The target is a putative endonuclease from Pelagibacterium, or possibly one domain of it.

Target sequence: MGAQRYYYVYILASGIGGTLYVGVTNDLFRRIGEHRDKAVAGFTRAYDVERLVYYETHESIDGAIEREKRLKRWRRGWKVQLIEEQNPNWVDLFAGLRP

Starting nanobody: AVQLQASGGGFVQPGGSLRLSCAASGFSVSFLAMGWFRQAPGKEREFVSYITQFPGATYYADSVKGRFTISRDNSKNTVYLQMNSLRAEDTATYYCAKAYIFTGGNPEGGVTYWGQGTQVTVSS

The two are predicted to dock like this:
């Protein structure tokens, strides 16, 4: 257990200015792939919320979970401001996740 | 153990160039946001530049835009600050930092670790 482990807090959107979903994972590429696969399969409450518009990396699972909880409580406007400061055009960041 | 080792500072004449290095250990620079800040004596520490974990997105303070370039070499686990057209007002101790996020409104709020500083002195 010598390797550094990473945890990701992320925001998905249904499109530019669309519905937002906040999540946390230890494997961002796999988790976003799962969201996208479920959206194709059709019928979950988050099935069309698949565009990765924001993520941040944490080295502590407790820190990541606490940050996710805080972001979930933020007003929509604050989440939008965070997204647009880092990703002003709401580009889907999924393609850039590959090692 | 996380370490950030900043180096490359020194004395330089106005108009000259320096390249600062921030060598990281204990984590990968490719996974986190990395940034440079500076502090002149008697002044508050100020944001200089950051590079995000998103594919190479970079940001600069207005005072350095066009003259400084931040970059990342993942194979050496190192972040660089290339400083060109240096001016006397660039004289400061330069610090590298890692963060889960850098924001314009609170650029230090997401910092999780500060490196040791390296001195840059621009004088004729």
């Amino acid at each position: 257990m010598g390797a550094q482990r990473y945890y990701y807090v992320y925001i998905l959107a249904s499109g530019i200015g669309g519905t937002l979903y906040v999540g946390v994972t230890n494997d961002l590429f796999r988790r976003i792939g799962e969201h996208r696969d479920k959206a194709v399969a059709g019928f979950t409450r988050a099935y069309d919320v698949e565009r990765l518009v924001y993520y941040e990396t944490h080295e502590s699972i407790d820190g990541a979970i606490e940050r996710e909880k805080r972001l979930k409580r933020w007003r929509r406007g604050w989440k939008v401001q965070l997204i647009e400061e880092q990703n002003p055009n709401w580009v889907d960041l999924f393609a850039g996740l590959r090692p | 153990a996380v370490q950030l080792q900043a180096s490359g500072g020194g004395f330089v004449q106005p108009g000259g160039s320096l390249r600062l290095s921030c060598a990281a250990s204990g984590f990968s620079v490719s996974f986190l946001a990395m940034g440079w800040f500076r502090q002149a004596p008697g002044k508050e520490r100020e944001f200089v530049s950051y590079i995000t974990q998103f594919p190479g997105a970079t940001y600069y303070a207005d005072s350095v835009k066009g003259r400084f370039t931040i970059s990342r070499d993942n194979s050496k686990n190192t972040v660089y600050l290339q400083m060109n057209s240096l001016r006397a007002e660039d004289t400061a101790t330069y610090y590298c930092a890692k963060a889960y996020i850098f924001t314009g409104g609170n650029p230090e709020g997401g910092v999780t670790y500060w490196g040791q500083g390296t001195q840059v002195t621009v004088s004729s």

Residues are numbered sequentially along each chain, without an antibody scheme. The site on the target comprises a strand from Tyr54 to His58, helical residues including Arg67, Glu85 and Gln86, and loop residues such as Tyr6, Glu59 and Leu93. The binder's CDR1 loop lies against target Tyr6 and Thr57, CDR2 covers a patch around Tyr55 and Leu93, and CDR3 reaches from Glu59 and Arg67 to Glu85 and Gln86.

All structures and binding outcomes here are computed, and none has been checked by experiment. Each mutant is made from, and compared with, the best design so far, called the template.

The first mutant combines L32S and Q53I. Binder Leu32 rests against target Thr57, while binder Gln53 packs against target Tyr55 and hydrogen-bonds to it through both backbone and side chain. The pair is predicted to weaken binding greatly, and no reliable bound arrangement emerges. Lost nonpolar bulk, the missing amide or both could be responsible.

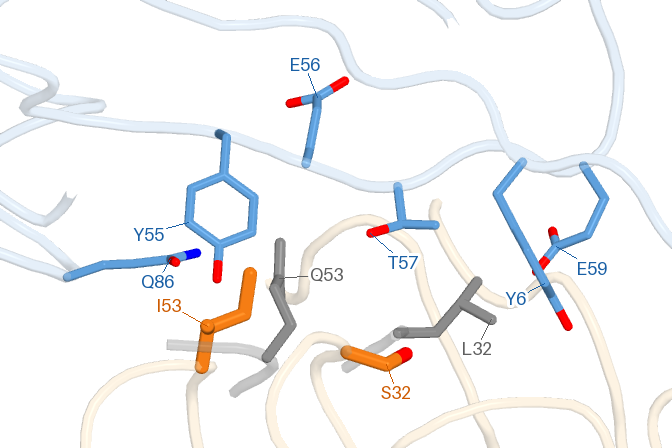
Q53I and L32S near target Tyr55 and Thr57, with old side chains gray, new ones orange and target residues blue. The close-ups each come from a single predicted structure, whose polar contacts are dashed; some don't hold up in repeat predictions, and the text doesn't count them.

F54A removes a CDR2 ring that contacts target Tyr54, Tyr55, Gln86 and Leu93. Predicted binding weakens, and the nanobody cannot be placed with confidence. A methyl group is probably too small to cover this largely hydrophobic patch.

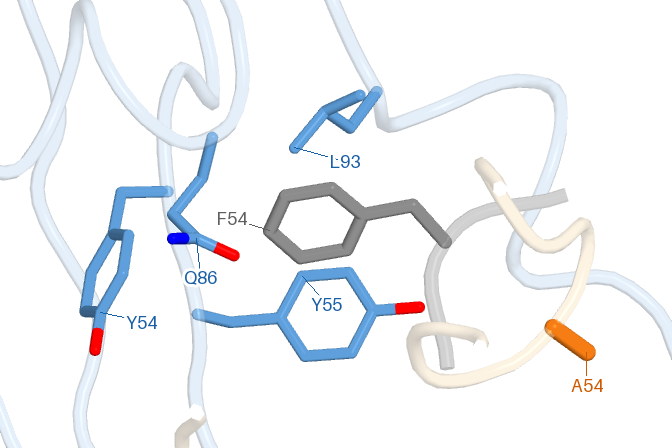
F54A laid onto the template's pose, beside target Tyr54, Tyr55, Gln86 and Leu93.

The next mutant changes the same ring with F54I and adds P55L and G104S. Binder Pro55 only grazes target Gly96, and the backbone of Gly104 in CDR3 hydrogen-bonds to target Glu85. Together the substitutions are predicted to strengthen binding. Ile54 keeps the ring's partners, Leu55 reaches target Leu93, and Ser104 adds a side-chain hydrogen bond to Glu85. Both hydrophobic coverage and polar pairing may contribute. This mutant becomes the template.

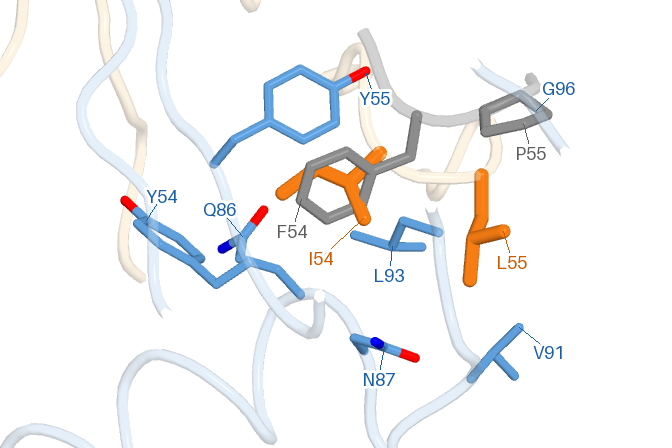
F54I and P55L with target Tyr54, Tyr55, Gln86 and Leu93.

I54A shortens the binder isoleucine now lying against target Tyr54, Tyr55, Gln86 and Leu93. Binding is expected to weaken. Ala54 retains only Tyr55 and Leu93, and although binder Leu55 picks up target Asn87, this apparently fails to make up for the smaller side chain.

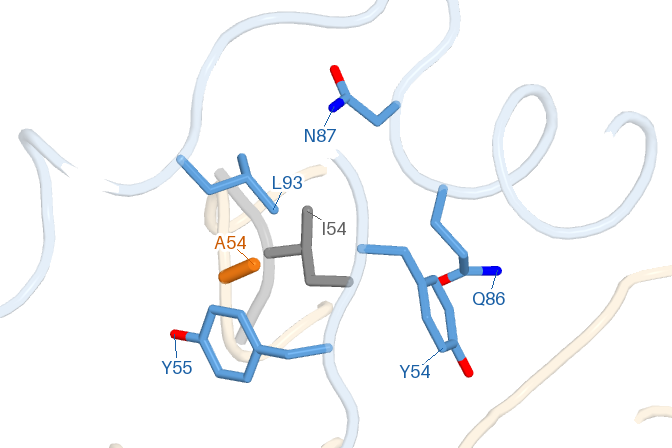
I54A among target Tyr54, Tyr55, Gln86, Asn87 and Leu93.

L32I, Y100W and S104F are made together. In the template, Leu32 touches target Thr57, Tyr100 in CDR3 lies against target Glu56, His58 and Arg67, and Ser104 bonds to target Glu85. The prediction is weaker binding. Ile32 adds target Tyr6 and Trp100 keeps the same partners, but Phe104 retains only the backbone bond, and binder Ile101 leaves target Gln86. The missing serine hydroxyl or the added bulk in CDR3 may be the cost.

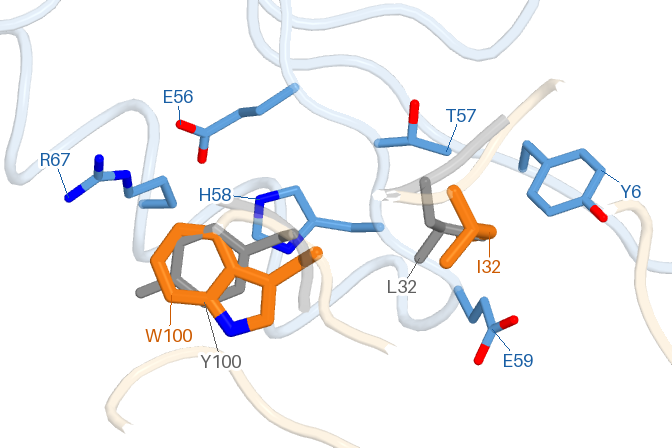
Y100W and L32I near target Tyr6, Thr57, His58 and Arg67.

S104P alters only the binder serine, whose backbone and hydroxyl both bond to target Glu85. It is predicted to weaken binding sharply, leaving no dependable model of the complex. Proline lacks both the hydroxyl and a backbone NH, and its ring may force the loop into an unsuitable shape.

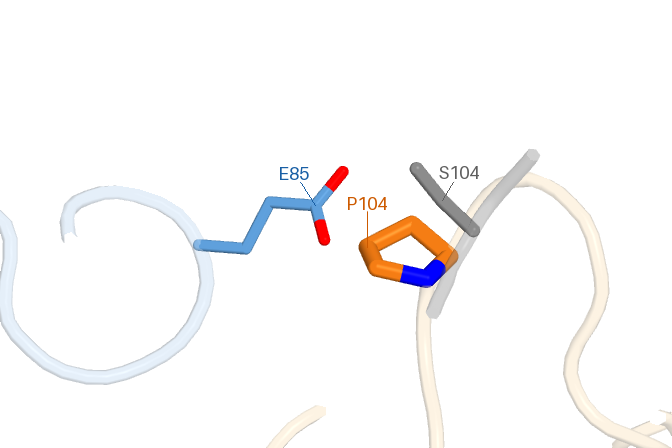
S104P beside target Glu85.

F27N and T52A change lightly engaged residues: Phe27 in CDR1 brushes target Tyr6 and Glu59, and Thr52 in CDR2 brushes target Gln86. Computed binding is much weaker, and the binder's placement becomes uncertain. Such faint contacts do not explain the loss, though either residue might support the shape of its loop.

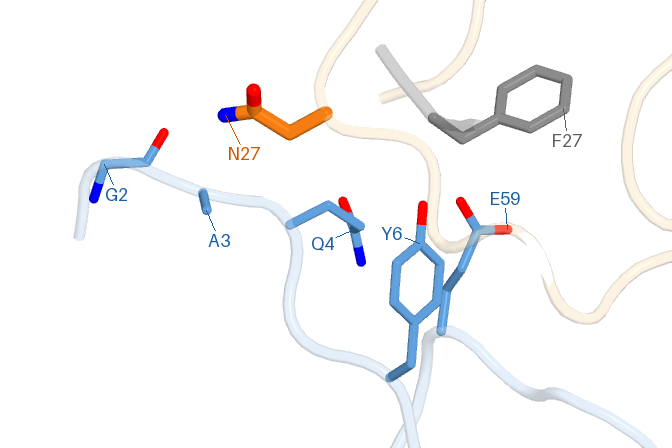
F27N laid onto the template's pose, near target Tyr6 and Glu59.

L32F enlarges the CDR1 residue on target Thr57, while I101A trims a CDR3 residue touching target Tyr54 and Gln86. This combination is predicted to strengthen binding. Phe32 spans target Tyr6, Thr57 and Glu59, whereas Ala101 makes little contact. Elsewhere, binder Thr52 now packs against and hydrogen-bonds to target Gln86, and binder Leu55 meets target Asn87. The broader ring, a resettling of the loops or both may account for the gain. Both substitutions enter the template.

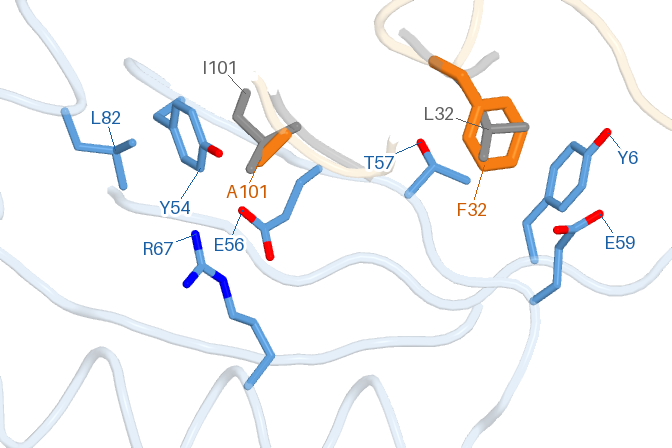
I101A and L32F with target Tyr6, Tyr54, Thr57 and Glu59.

A101E puts a carboxylate where the binder's alanine skims target Tyr54, Glu56 and Arg67. Modelled binding weakens, even though Glu101 forms a salt bridge with Arg67. Binder Ala57 loses contact with target Gln86, and the bridge may not repay the cost of stripping water from a charge near target Glu56.

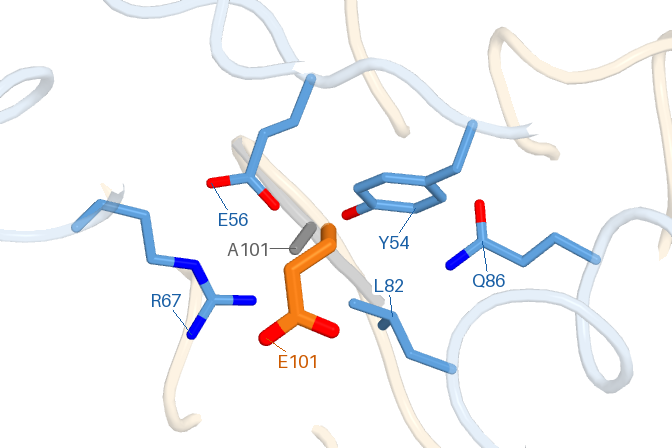
A101E near target Tyr54, Glu56 and Arg67.

Y100L replaces the binder ring that lies across target Glu56, His58 and Arg67. A large loss of binding is predicted. Leu100 holds only His58, and the bond from binder Thr52 to target Gln86 disappears. A flat aromatic face probably suits the histidine ring and arginine's guanidinium group better than a branched chain does.

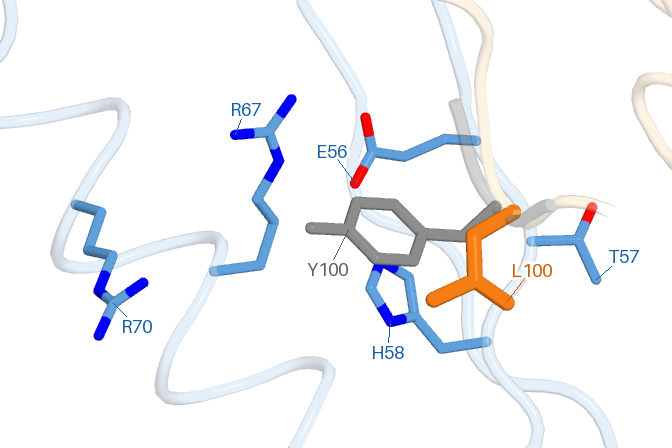
Y100L with target Glu56, His58 and Arg67.

F102Q changes a CDR3 residue whose backbone hydrogen-bonds to target Gln86. The substitution is predicted to weaken binding. Gln102 loses that bond and scarcely reaches target Glu85 and Gln86, which suggests that a hydrophobic side chain here helps position the main chain.

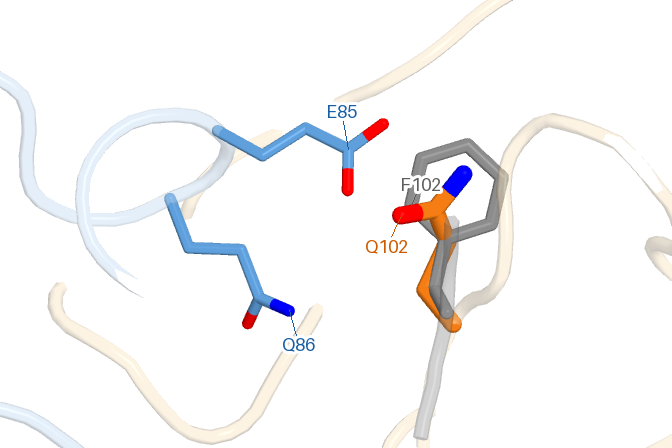
F102Q beside target Glu85 and Gln86.

Y100R returns to the binder tyrosine on target Glu56, His58 and Arg67. Predicted binding falls steeply. Arg100 makes only glancing contacts, and target Gln86 loses its hydrogen bond with binder Thr52 and its packing with binder Tyr59. Loss of the ring is a likely cause, perhaps compounded by repulsion from target Arg67.

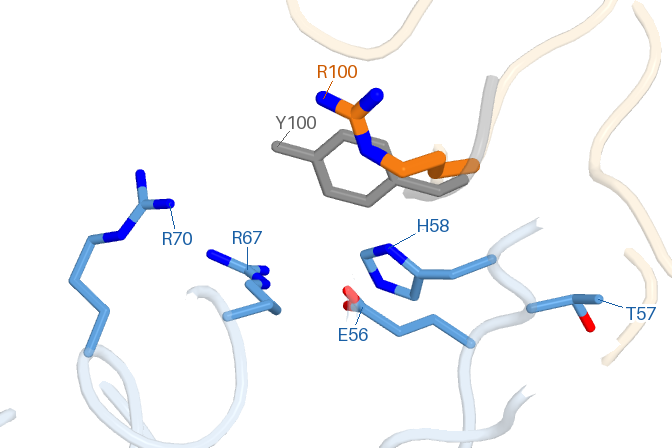
Y100R near target Glu56, Thr57, His58 and Arg67.

I54A is now made in the template carrying Phe32 and Ala101, where Ile54 still contacts target Tyr54, Tyr55, Gln86 and Leu93. Once again it is predicted to weaken binding. Alanine keeps only Tyr55 and Leu93, while the binder's Thr52 bond and Tyr59 packing at target Gln86 are lost. The same result in different backgrounds supports a need for more bulk than a methyl group.

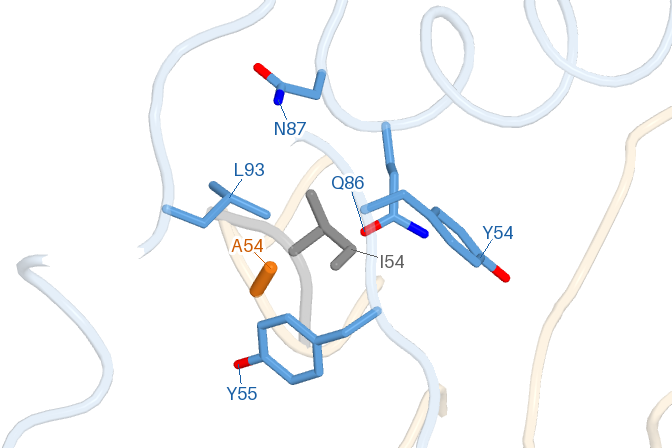
I54A with target Tyr54, Tyr55, Gln86 and Leu93.

I54V shortens that isoleucine less, and comes with T103G and S104K. Binder Thr103 lightly touches target Leu82 and Glu85, and binder Ser104 bonds to Glu85. Predicted binding is essentially unchanged, so the template is kept. Val54 contacts only target Tyr55 and Leu93, and Gly103 and Lys104 hardly engage Glu85. The binder also loses the Thr52 and Tyr59 bonds to target Gln86 and the packing of Gln53 against target Tyr55. The contacts do not explain this tolerance. Since valine keeps the same partners as alanine, the identity of those partners is evidently an incomplete guide.

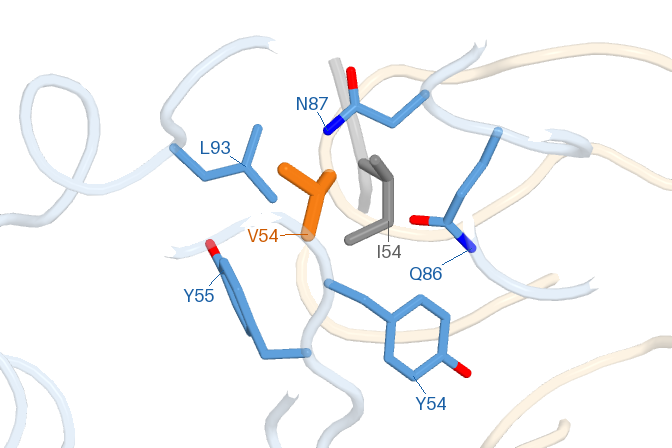
I54V among target Tyr54, Tyr55, Gln86 and Leu93.

F27L and F102G replace two binder phenylalanines, the first at the fringe of target Tyr6 and Glu59, the second bonded through its backbone to target Gln86. The mutant is expected to bind far more weakly, and it has no well-defined bound position. Glycine may loosen CDR3, but both mutants lacking Phe27 fare badly, so that ring may matter too.

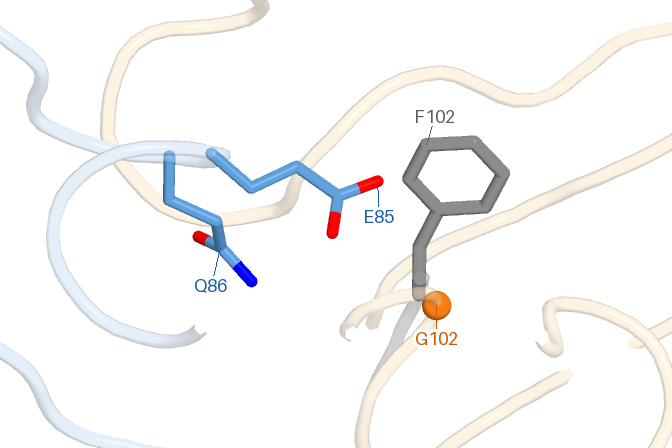
F102G beside target Glu85 and Gln86.

F102I places a branched aliphatic side chain on the binder backbone that bonds to target Gln86. It is predicted to strengthen binding and is carried into the template. The backbone bond persists, and binder Tyr50 now hydrogen-bonds to target Glu85 and packs against both Glu85 and Gln86. In exchange, binder Tyr59 gives up its bonds to their backbones and its packing on Gln86. The benefit seems indirect: isoleucine stays hydrophobic while perhaps letting the binder sit differently against the helix.

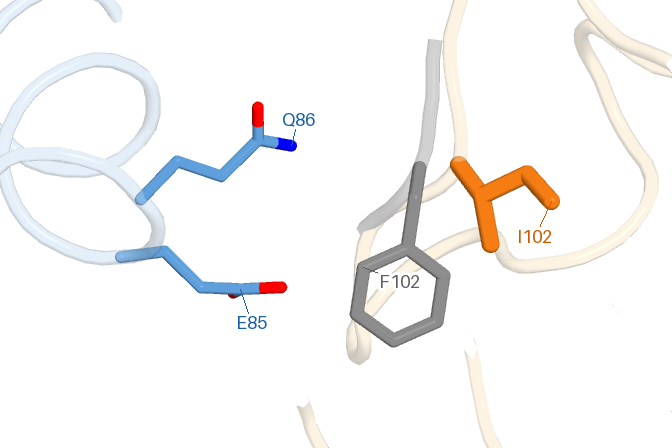
F102I with target Glu85 and Gln86.

A57V enlarges a CDR2 alanine resting on target Gln86. Computed binding stays about level, and the template keeps alanine. Val57 touches target Pro88 instead, and binder Tyr59 regains a bond to the target Glu85 backbone, but the binder's Tyr50 packing and Thr52 bond are lost. These changes may roughly cancel.

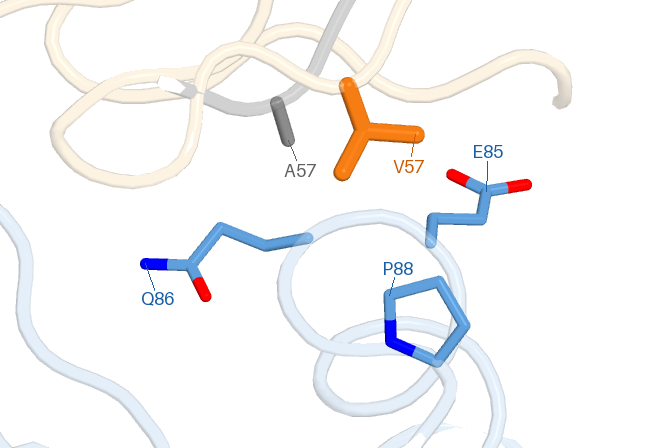
A57V near target Glu85, Gln86 and Pro88.

T52Q lengthens the binder residue that packs against and hydrogen-bonds to target Gln86. Weaker binding is predicted. Gln52 keeps the packing without the bond, and binder Tyr50 loses its hold on target Glu85 and Gln86. Although glutamine can form hydrogen bonds, it is probably too long for this space.

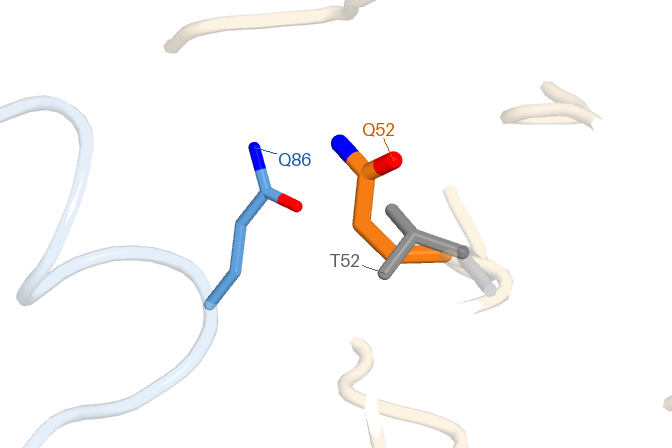
T52Q beside target Gln86.

Q53G is paired with I102Y. The side chain of binder Gln53 lies against target Tyr55 and bonds to its backbone, while binder Ile102 makes the backbone bond to target Gln86. The pair is predicted to weaken binding severely. Gly53 has no stable contact with the target. Tyr102 keeps its bond, but binder Tyr50 disengages from target Glu85 and Gln86 as binder Tyr59 bonds to the Glu85 backbone. Losing the anchor on the strand and disturbing the fit at the helix are both plausible causes.

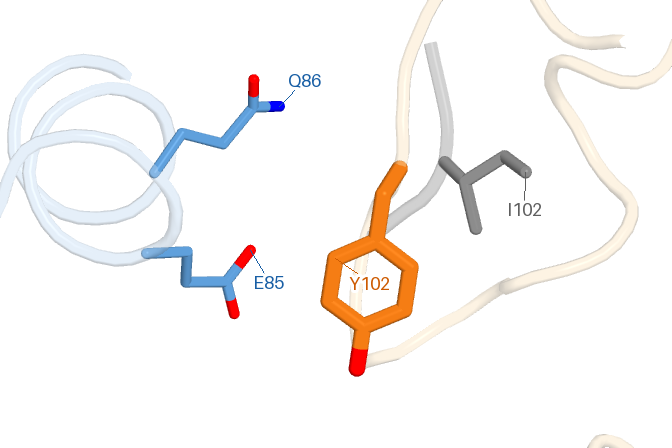
I102Y with target Glu85 and Gln86.

The best design overall is the template carrying L32F, F54I, P55L, I101A, F102I and G104S. It is predicted to bind much more strongly than the starting nanobody, and its interface is modelled with confidence.

Final sequence: AVQLQASGGGFVQPGGSLRLSCAASGFSVSFFAMGWFRQAPGKEREFVSYITQILGATYYADSVKGRFTISRDNSKNTVYLQMNSLRAEDTATYYCAKAYAITSGNPEGGVTYWGQGTQVTVSS

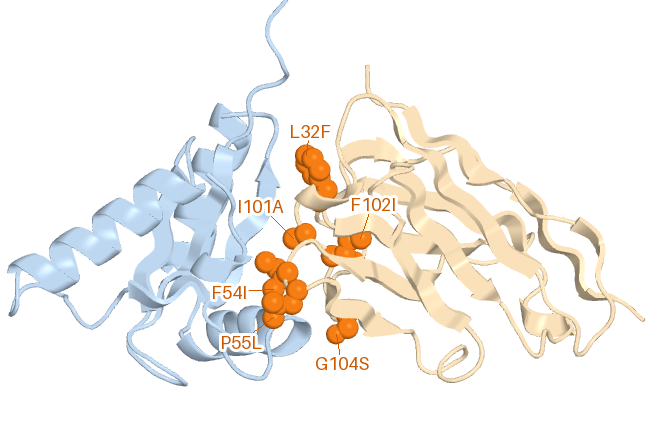
The final complex, with the target pale blue, the binder pale orange and side chains that differ from the start as orange spheres.

Along the target's strand, the predictions favor aromatic and hydrophobic coverage secured by polar contacts. Binder position 100 does best as tyrosine against target His58 and Arg67. Position 54 needs a nonpolar side chain larger than alanine, and Leu55 extends that coverage to target Asn87, Val91 and Leu93. Binder Phe31 and Phe32 cover target Tyr6, binder Gln53 bonds to the target Tyr55 backbone, and binder Lys98 pairs with target Glu59, although neither these residues nor Leu55 are tested singly.

At target Glu85 and Gln86, the predictions favor a close fit of hydrogen-bonding groups: a short threonine at binder position 52, the hydroxyls of binder Tyr50 and Ser104, and the backbone of position 102, best supported by isoleucine. They disfavor leucine or arginine at 100, glutamate at 101, glutamine at 52 or 102, and proline at 104. They also suggest caution in replacing binder Phe27 or Gln53, since every mutant that includes such a change is predicted to bind far more weakly.